The target is a DUF2808 domain-containing protein from Cyanobacteriota.

Target sequence: MIRFQRLFAATLGVATSLALAPGMLVPSVEASPEPLMAQADAMDQVDATDIPCTKLQEVTTGETEVRKRIQNRVVARSNWHTDFLVPNSPEFDYYVALVTVENTGPYHLDIHLRLPQGGSEPAFSGRADVEAGTTYVIPFQSPTGRHPAVVNARLGGVNGNYYSISVAACES

Starting nanobody, numbered sequentially along the chain: EVQLQASGGGLVQAGGSLRLSCAASRSNFRIISFGWYRQAPGKQRELVASIFSRNFDVYPDSVKGRFAISRDNAENTVYLQMNSLKPEDTAVYYCNTITSSFESFWGQGTQVTVSS

The two are predicted to dock like this:
Amino acid sequence: MIRFQRLFAATLGVATSLALAPGMLVPSVEASPEPLMAQADAMDQVDATDIPCTKLQEVTTGETEVRKRIQNRVVARSNWHTDFLVPNSPEFDYYVALVTVENTGPYHLDIHLRLPQGGSEPAFSGRADVEAGTTYVIPFQSPTGRHPAVVNARLGGVNGNYYSISVAACES
Amino acid sequence: EVQLQASGGGLVQAGGSLRLSCAASRSNFRIISFGWYRQAPGKQRELVASIFSRNFDVYPDSVKGRFAISRDNAENTVYLQMNSLKPEDTAVYYCNTITSSFESFWGQGTQVTVSS
């Protein structure tokens, strides 16, 4: 919440709000203990550009992409949260959420990283008015550089609207 | 700060092709992704293509199979090959980068007009 207010999403205006697009709303979290660019450049520039991303499995279905209908006011069966499992290895540099909306309307997305020993870190927060059929690419990272066990995506909006979501983990 | 220079737009007949290019200036941080976005009058800017690694490129259904993104890391340049163009592809096309510091930078845009 507080980090969302400090992100430049509010300073970039509304009409070109890229809150869900290029990751302009990626938290400017200076939690990385060292610049990943310096480390990647020193080790293997060619290999860093070819390392594939890994699609994460959703905890309940085992699927890598999940289609959901927004259901508000259902406390015991809230479907706002979608959890993706993060493998213990390899070490991942960043993550990318892909969100495709089926219905025009407002949407809001919060992403938290859940740590193996408990606790949660905010990694992304954004909202936008979105046209149906739009796909959003949302890169994010651990604000502390720690390796999470779960990527938790909380996506809300107009009751009854549909979206699809997936998360990929990228080594560099 | 990354500066982006987009080029390759123009007027083309429906069914035709265009290739956009966008060169990024040098940065102290590695570029982790390039993207192409477009904005038609009265519409929101929307993703057209994004590329993170060789096997992780993303397209909305509206352009999938017609458009192809590629990047040349040695030249810090991204390309968008647009085939089978339709009048509804008419828009200003913007390139974008995201660096390893998770900062995002945008180009000026280049107009693509597809006549019927």
């Amino acid at each position: 919440m507080i980090r969302f207010q400090r992100l430049f999403a509010a300073t970039l205006g509304v009409a070109t709000s890229l809150a869900l697009a290029p990751g302009m709303l990626v938290p400017s979290v200076e939690a990385s203990p060292e610049p990943l660019m310096a480390q990647a450049d020193a080790m293997d520039q060619v290999d860093a550009t070819d390392i594939p991303c890994t699609k994460l499995q959703e905890v309940t279905t085992g699927e890598t992409e999940v289609r959901k209908r927004i259901q508000n006011r259902v406390v015991a069966r809230s479907n706002w949260h979608t959890d993706f499992l993060v493998p213990n290895s390899p070490e991942f540099d960043y993550y990318v959420a892909l969100v495709t909306v089926e219905n025009t309307g407002p949407y809001h997305l919060d992403i938290h990283l859940r740590l193996p020993q408990g606790g949660s870190e905010p990694a992304f927060s954004g909202r936008a008015d979105v046209e149906a059929g739009t796909t959003y690419v949302i890169p994010f990272q651990s604000p502390t550089g720690r390796h999470p066990a779960v990527v938790n995506a909380r996506l809300g909006g107009v009751n009854g609207n549909y979206y699809s979501i997936s998360v990929a983990a990228c080594e560099s | 700060e990354v500066q982006l220079q987009a080029s390759g737009g123009g007027l083309v007949q429906a069914g035709g092709s265009l290739r956009l290019s966008c060169a990024a200036s040098r940065s102290n941080f590695r570029i982790i992704s390039f993207g192409w976005y477009r904005q038609a009058p009265g519409k929101q800017r929307e993703l057209v293509a994004s590329i993170f690694s060789r096997n992780f490129d993303v397209y909305p259904d509206s352009v999938k199979g017609r458009f192809a993104i590629s990047r040349d890391n040695a030249e810090n340049t991204v390309y968008l090959q647009m085939n089978s163009l339709k009048p509804e592809d008419t828009a200003v096309y913007y390139c974008n980068t995201i660096t390893s510091s998770f900062e995002s930078f945008w180009g000026q845009g280049t107009q693509v007009t597809v006549s019927s």

All structures and effects described here come from computational prediction, and none has been measured.

Introducing Asn28Arg and Phe56Leu is predicted to raise binding to the target. Binder position 28, in CDR1, makes no stable contact before or after. In CDR2, the smaller leucine keeps phenylalanine's contacts with target Cys53, Val96 and Ala168 but gives up Leu98. The binder shifts, so leucine may seat better on these nonpolar strand residues, though the contacts alone do not explain the gain. Both edits enter the current lead.

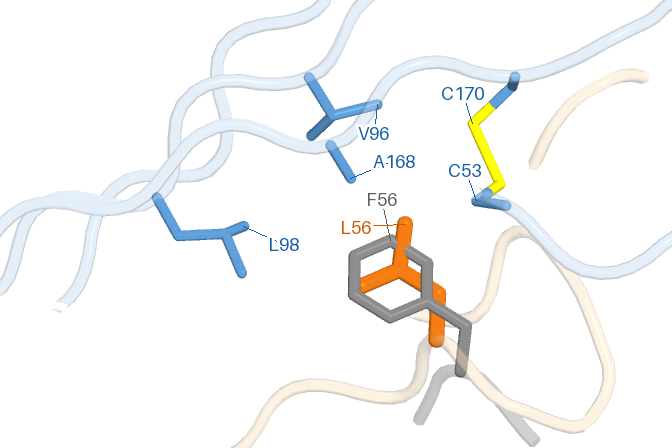
Phe56Leu beside target Cys53, Val96, Leu98 and Ala168, with the old side chain gray, the new one orange and target residues blue. Here and below, any dashes link polar atoms that lie close in one sampled model; the text counts only contacts that most of the models share.

The binder with Ser53Gln and Arg54Phe, both in CDR2, should bind less avidly than the current lead. Where serine only grazes the target, glutamine hydrogen-bonds to its Tyr94 and the backbones of its Ile51 and Glu171. Phe54 lies against target Asp50, Ile51 and Pro52, but loses Arg54's backbone hydrogen bond to Asp50. Added contacts need not help: these may not repay placing a nonpolar ring beside an acid.

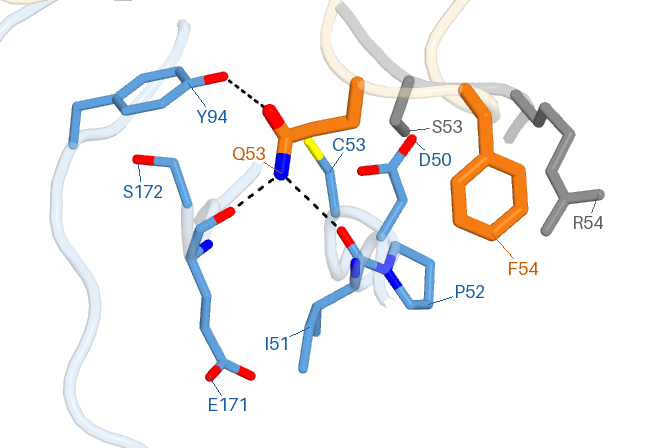
Ser53Gln and Arg54Phe near target Asp50, Ile51, Pro52 and Tyr94, with the old binder overlaid on the new pose.

For Asn55Asp with Phe102Met, the predicted consequence is little difference in complex formation, so the current lead stays. In CDR2, Asp55 loses asparagine's hydrogen bond to the target's Cys53 backbone. In CDR3, Met102 retains target Tyr94, Pro139 and Gln141, exchanging Phe140 for Leu12. A long, flexible, nonpolar side chain can apparently do much of the ring's job.

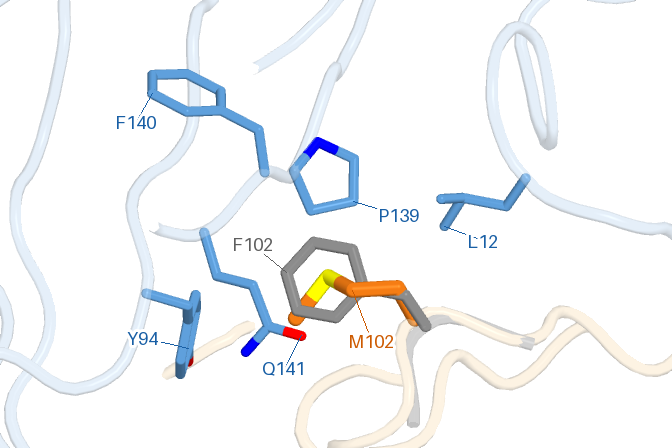
Phe102Met among target Leu12, Tyr94, Pro139, Phe140 and Gln141, with the old binder overlaid on the new pose.

The CDR2 mutant carrying Ser50Glu and Phe52Trp is predicted to be strongly affinity-reducing. Tryptophan keeps phenylalanine's contacts with target Tyr94, Val96 and Val137 and adds Pro139, but the binder moves, and its Leu47 and Arg54 lose interactions. Glu50, like serine, only brushes target Val137. The larger ring, or an unpaired charge beside a hydrophobic patch, could be responsible.

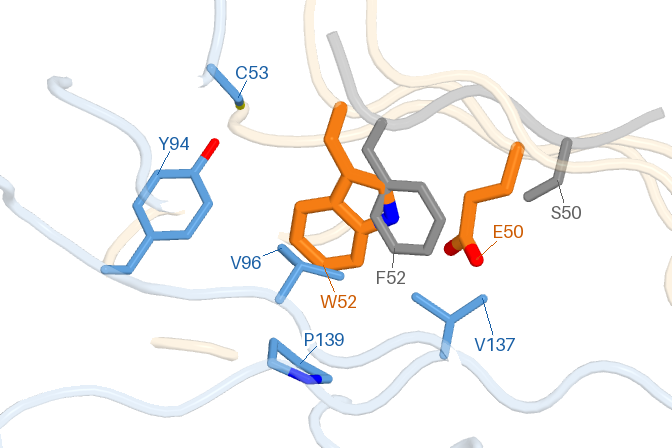
Phe52Trp and Ser50Glu facing target Tyr94, Val96, Val137 and Pro139.

Introducing Arg54His and Ser104Glu is expected to leave binding about the same, and neither is kept. His54 preserves the backbone hydrogen bond to target Asp50 and adds another bond to that residue. Binder position 104, in CDR3, has no lasting contact in either form. Asp50 seems content with a polar partner other than arginine.

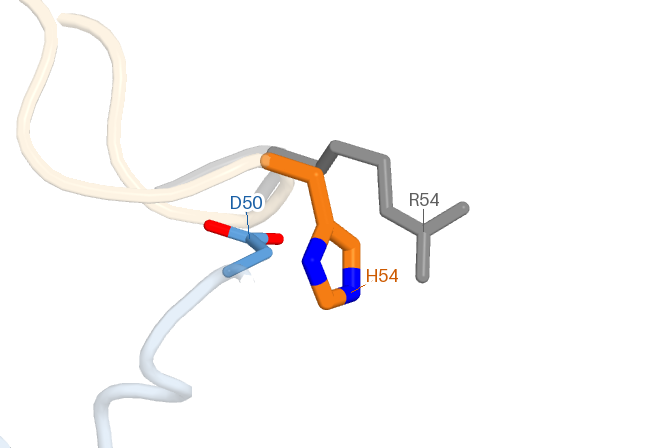
Arg54His beside target Asp50, with the old binder overlaid on the new pose.

The binder with Arg54Leu and Phe102Tyr should bind far less avidly than the current lead. No reliable pose emerges, so the new contacts are unknown. Leucine offers target Asp50 no polar side chain, while tyrosine adds a hydroxyl to a ring that rests on target Tyr94, Pro139, Phe140 and Gln141. Either change could be costly.

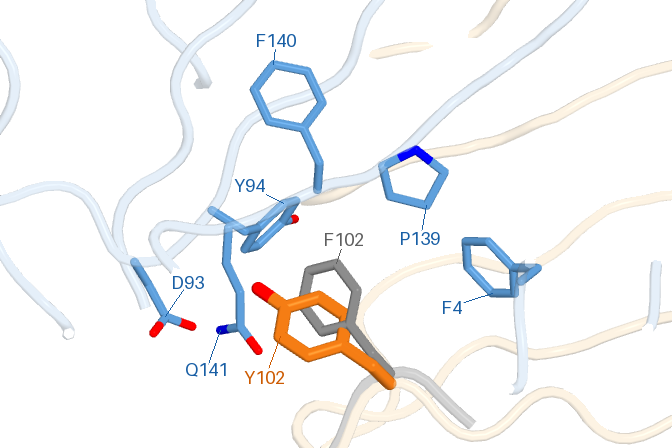
Phe102Tyr near target Tyr94, Pro139, Phe140 and Gln141, with the mutant overlaid on the earlier design's pose.

Ile32Ala together with Arg54His brings a large predicted loss in complex formation. His54 bonds to target Asp50 just as in the earlier, neutral mutant, which points to the CDR1 edit. Ala32 still touches target Tyr94, but a lone methyl group probably covers that ring much less well than isoleucine does.

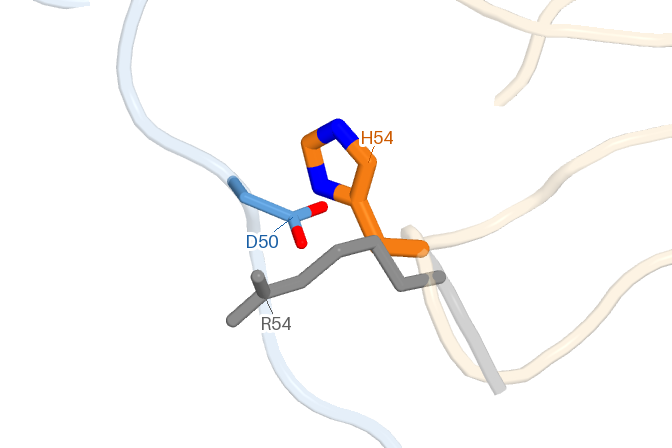
Arg54His next to target Asp50, with the old binder overlaid on the new pose.

The mutant with Ile31Arg and Ser100Arg is classed by the prediction as affinity-enhancing. Neither original residue has a stable contact. Arg31, in CDR1, merely grazes target Ala48. Arg100, in CDR3, forms a salt bridge with target Asp93, hydrogen-bonds to the Asp93 backbone and to Gln141, and lies against Tyr94. Arginine suits such a site, with a charged tip for the acid and a long stem for the ring. It is the likelier contributor, although the edits are not tested apart. Binder Arg54 exchanges its backbone bond to Asp50 for a salt bridge, and both edits join the current lead.

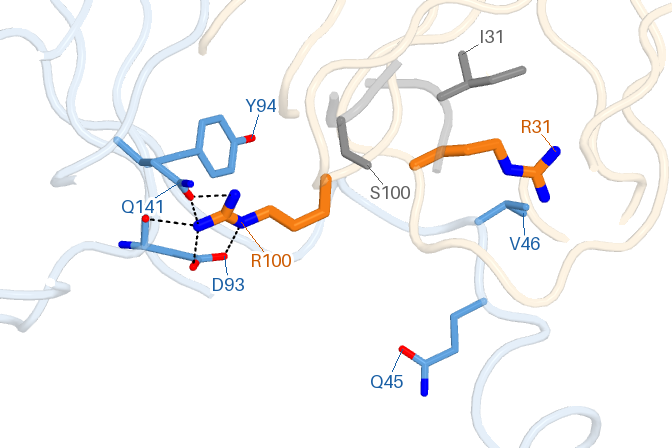
Ser100Arg and Ile31Arg with target Gln45, Val46, Asp93, Tyr94 and Gln141.

Introducing Arg30Gly and Asn55Glu is predicted to lower binding. Glycine removes the CDR1 salt bridge to target Asp93, and glutamate loses asparagine's hydrogen bond to the target's Cys53 backbone. Binder Arg100 also slips off Tyr94. Since an earlier mutant tolerates an acid at position 55, the missing arginine is the stronger suspect.

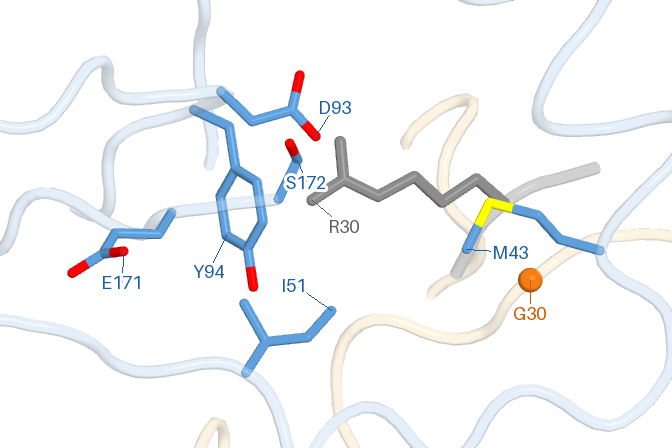
Arg30Gly near target Met43, Asp93, Tyr94 and Ser172.

With Ile32Trp and Ser101Trp, the binder should hold the target much less avidly than the current lead does. Neither tryptophan finds a steady partner. Position 32 loses target Tyr94, and both the Arg30 salt bridge and the Arg100 hydrogen bond to Asp93 disappear. The bulky rings may displace CDR1 and CDR3 from their shared site.

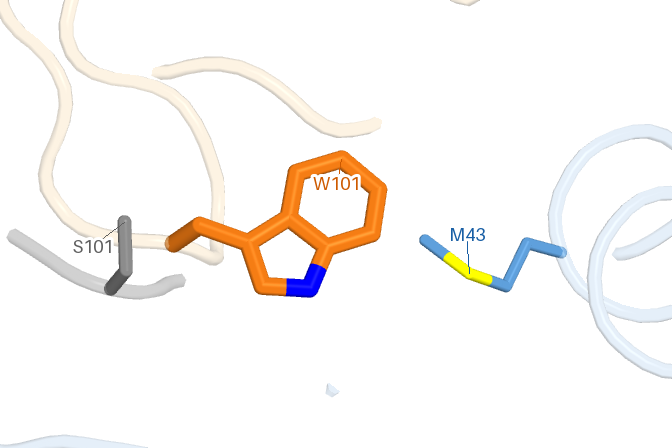
Ser101Trp and target Met43.

The computed consequence of Phe34Asn with Ser53Leu is a large loss in complex formation. Leu53 presses on target Ile51, where serine only skims the loop, while binder Leu56 loses Ala168 and Arg100 loses Tyr94. As with glutamine, a larger residue at 53 may crowd the site. Binder position 34 has no stable target contact in either form, but its phenylalanine could support the nanobody's own fold.

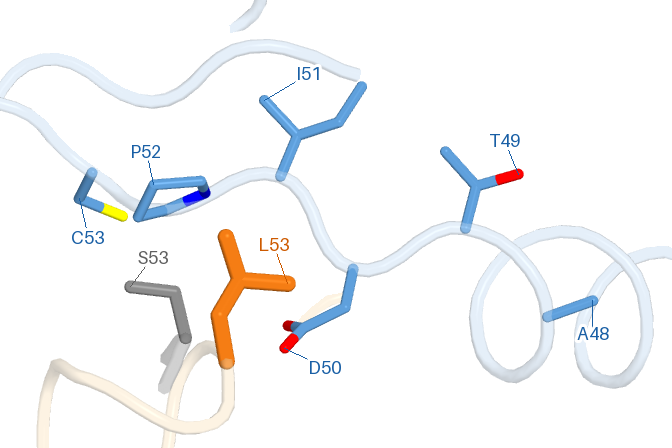
Ser53Leu alongside target residues Ala48 through Cys53.

The mutant combining Arg28Met and Asn55Ile is predicted to be strongly affinity-reducing, and it yields no trustworthy pose. In the current lead, Arg28 rests against Met43 in a target helix, and Asn55 hydrogen-bonds to the target's Cys53 backbone. Aspartate loses that bond harmlessly, so any fault at 55 more likely lies in isoleucine's branched, nonpolar shape. The loss of charge at 28 may also matter.

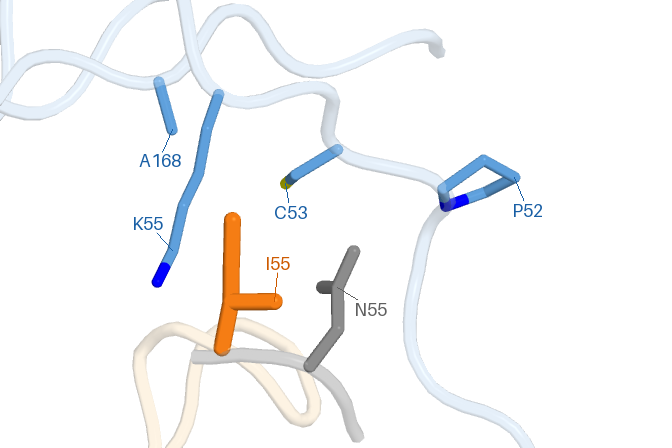
Asn55Ile near target Pro52, Cys53, Lys55 and Ala168.

Introducing Ile32Val and Phe102His is expected to lower binding sharply. Both positions lose target Tyr94. The more polar His102 settles by target Phe124 and Pro139 instead, and binder Arg30 and Arg100 each lose a bond to Asp93. Weakening two contacts on one tyrosine seems to unsettle the neighboring polar network.

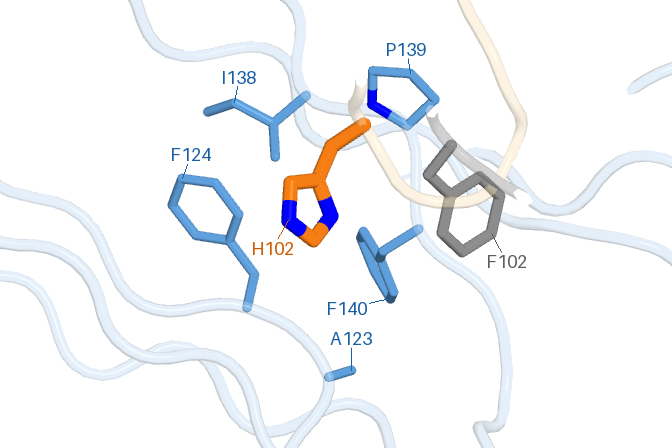
Phe102His near target Phe124, Pro139 and Phe140, with the old binder overlaid on the new pose.

A binder bearing Phe52Glu and Phe102Asn should bind far less avidly than the current lead. No dependable complex is modelled. The two original rings cover target Tyr94, Val96, Val137, Pro139 and Phe140 between them, and charged or polar replacements would give up water for little return on that largely nonpolar surface.

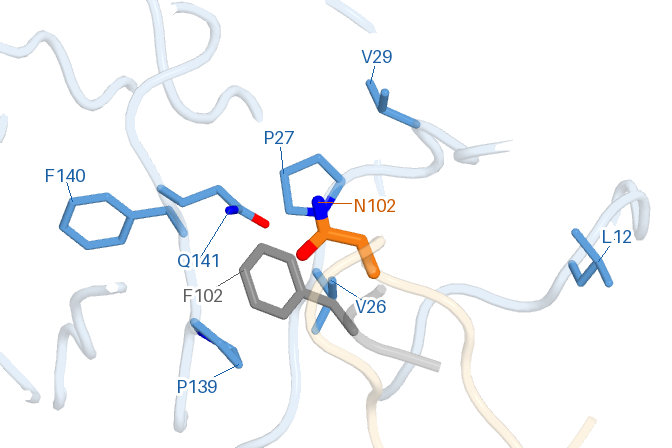
Phe102Asn with target Pro139, Phe140 and Gln141.

Arg54Ser with Ile98Val makes little predicted difference to complex formation, and the current lead is unchanged. Serine replaces the salt bridge to target Asp50 with hydrogen bonds, again suggesting that polarity matters more than charge here. In CDR3, Val98 gives up only isoleucine's glancing contact with target Pro139.

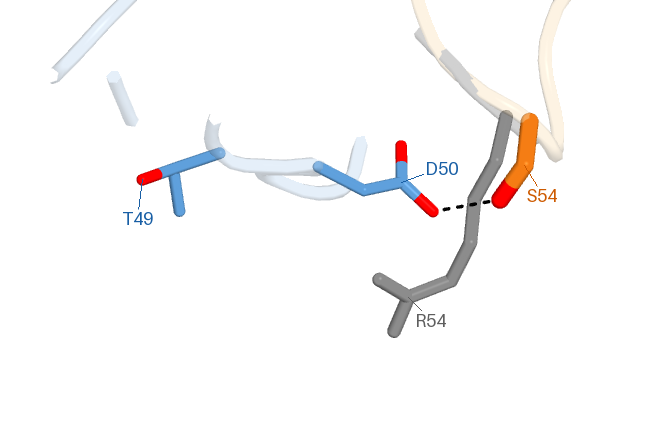
Arg54Ser beside target Thr49 and Asp50.

The mutant with Phe102Ile and Ser104Arg falls in the affinity-reducing class by prediction. Isoleucine keeps target Pro139 and Gln141 but no longer reaches Tyr94 or Phe140. Arg104 gains a hydrogen bond to the target's Val137 backbone, while binder Arg100 loses its Tyr94 contact and its hydrogen bonds to Asp93 and Gln141. Comparison with methionine suggests that position 102 needs reach as well as hydrophobicity.

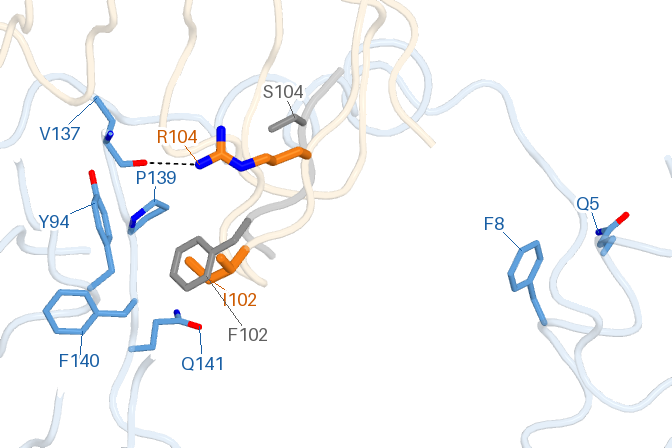
Phe102Ile and Ser104Arg near target Tyr94, Val137, Pro139, Phe140 and Gln141.

Introducing Ile98Phe and Ser104Asp is predicted to weaken binding greatly. Phe98 packs against target Leu7 and Pro139, where isoleucine only skims the proline, and Asp104 grazes Leu7. The contacts do not explain the loss. With valine at 98 and glutamate at 104 tolerated earlier, crowding by the ring is one possibility.

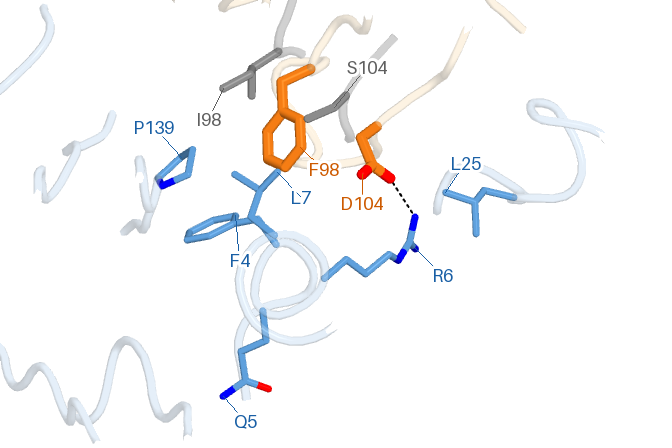
Ile98Phe and Ser104Asp near target Phe4, Leu7, Leu25 and Pro139.

The best design overall carries Asn28Arg, Ile31Arg, Phe56Leu and Ser100Arg. It is predicted to bind far better than the starting nanobody, with a confidently modelled interface.

Final sequence: EVQLQASGGGLVQAGGSLRLSCAASRSRFRRISFGWYRQAPGKQRELVASIFSRNLDVYPDSVKGRFAISRDNAENTVYLQMNSLKPEDTAVYYCNTITRSFESFWGQGTQVTVSS

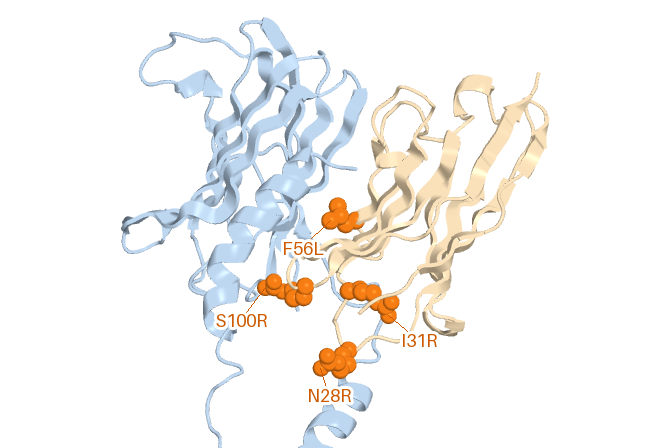
The whole final complex, with the target pale blue, the binder pale orange and side chains that differ from the start as orange spheres.

The predictions favor a binder that surrounds target Tyr94 with nonpolar side chains: isoleucine at 32, phenylalanine at 52, and phenylalanine or perhaps methionine at 102. Binder Phe52, Leu56 and Val58 together cover the strand surface formed by target Cys53, Val96, Leu98, Val137 and Ala168. Beside this patch, the predictions favor arginines at 30 and 100, both paired with target Asp93. Toward the target's Asp50 loop, they favor a small residue at binder position 53 and a hydrogen-bonding one at 54, where arginine, histidine and serine all serve.

The changes to avoid are less certain, because edits come in pairs. The predictions disfavor resizing binder Ile32, making 52 or 102 polar, putting nonpolar side chains at 54 or 55, and adding bulk at 52, 53 or 98. Across these mutants, new contacts accompany a predicted gain only when the existing grip on target Asp93 and Tyr94 survives.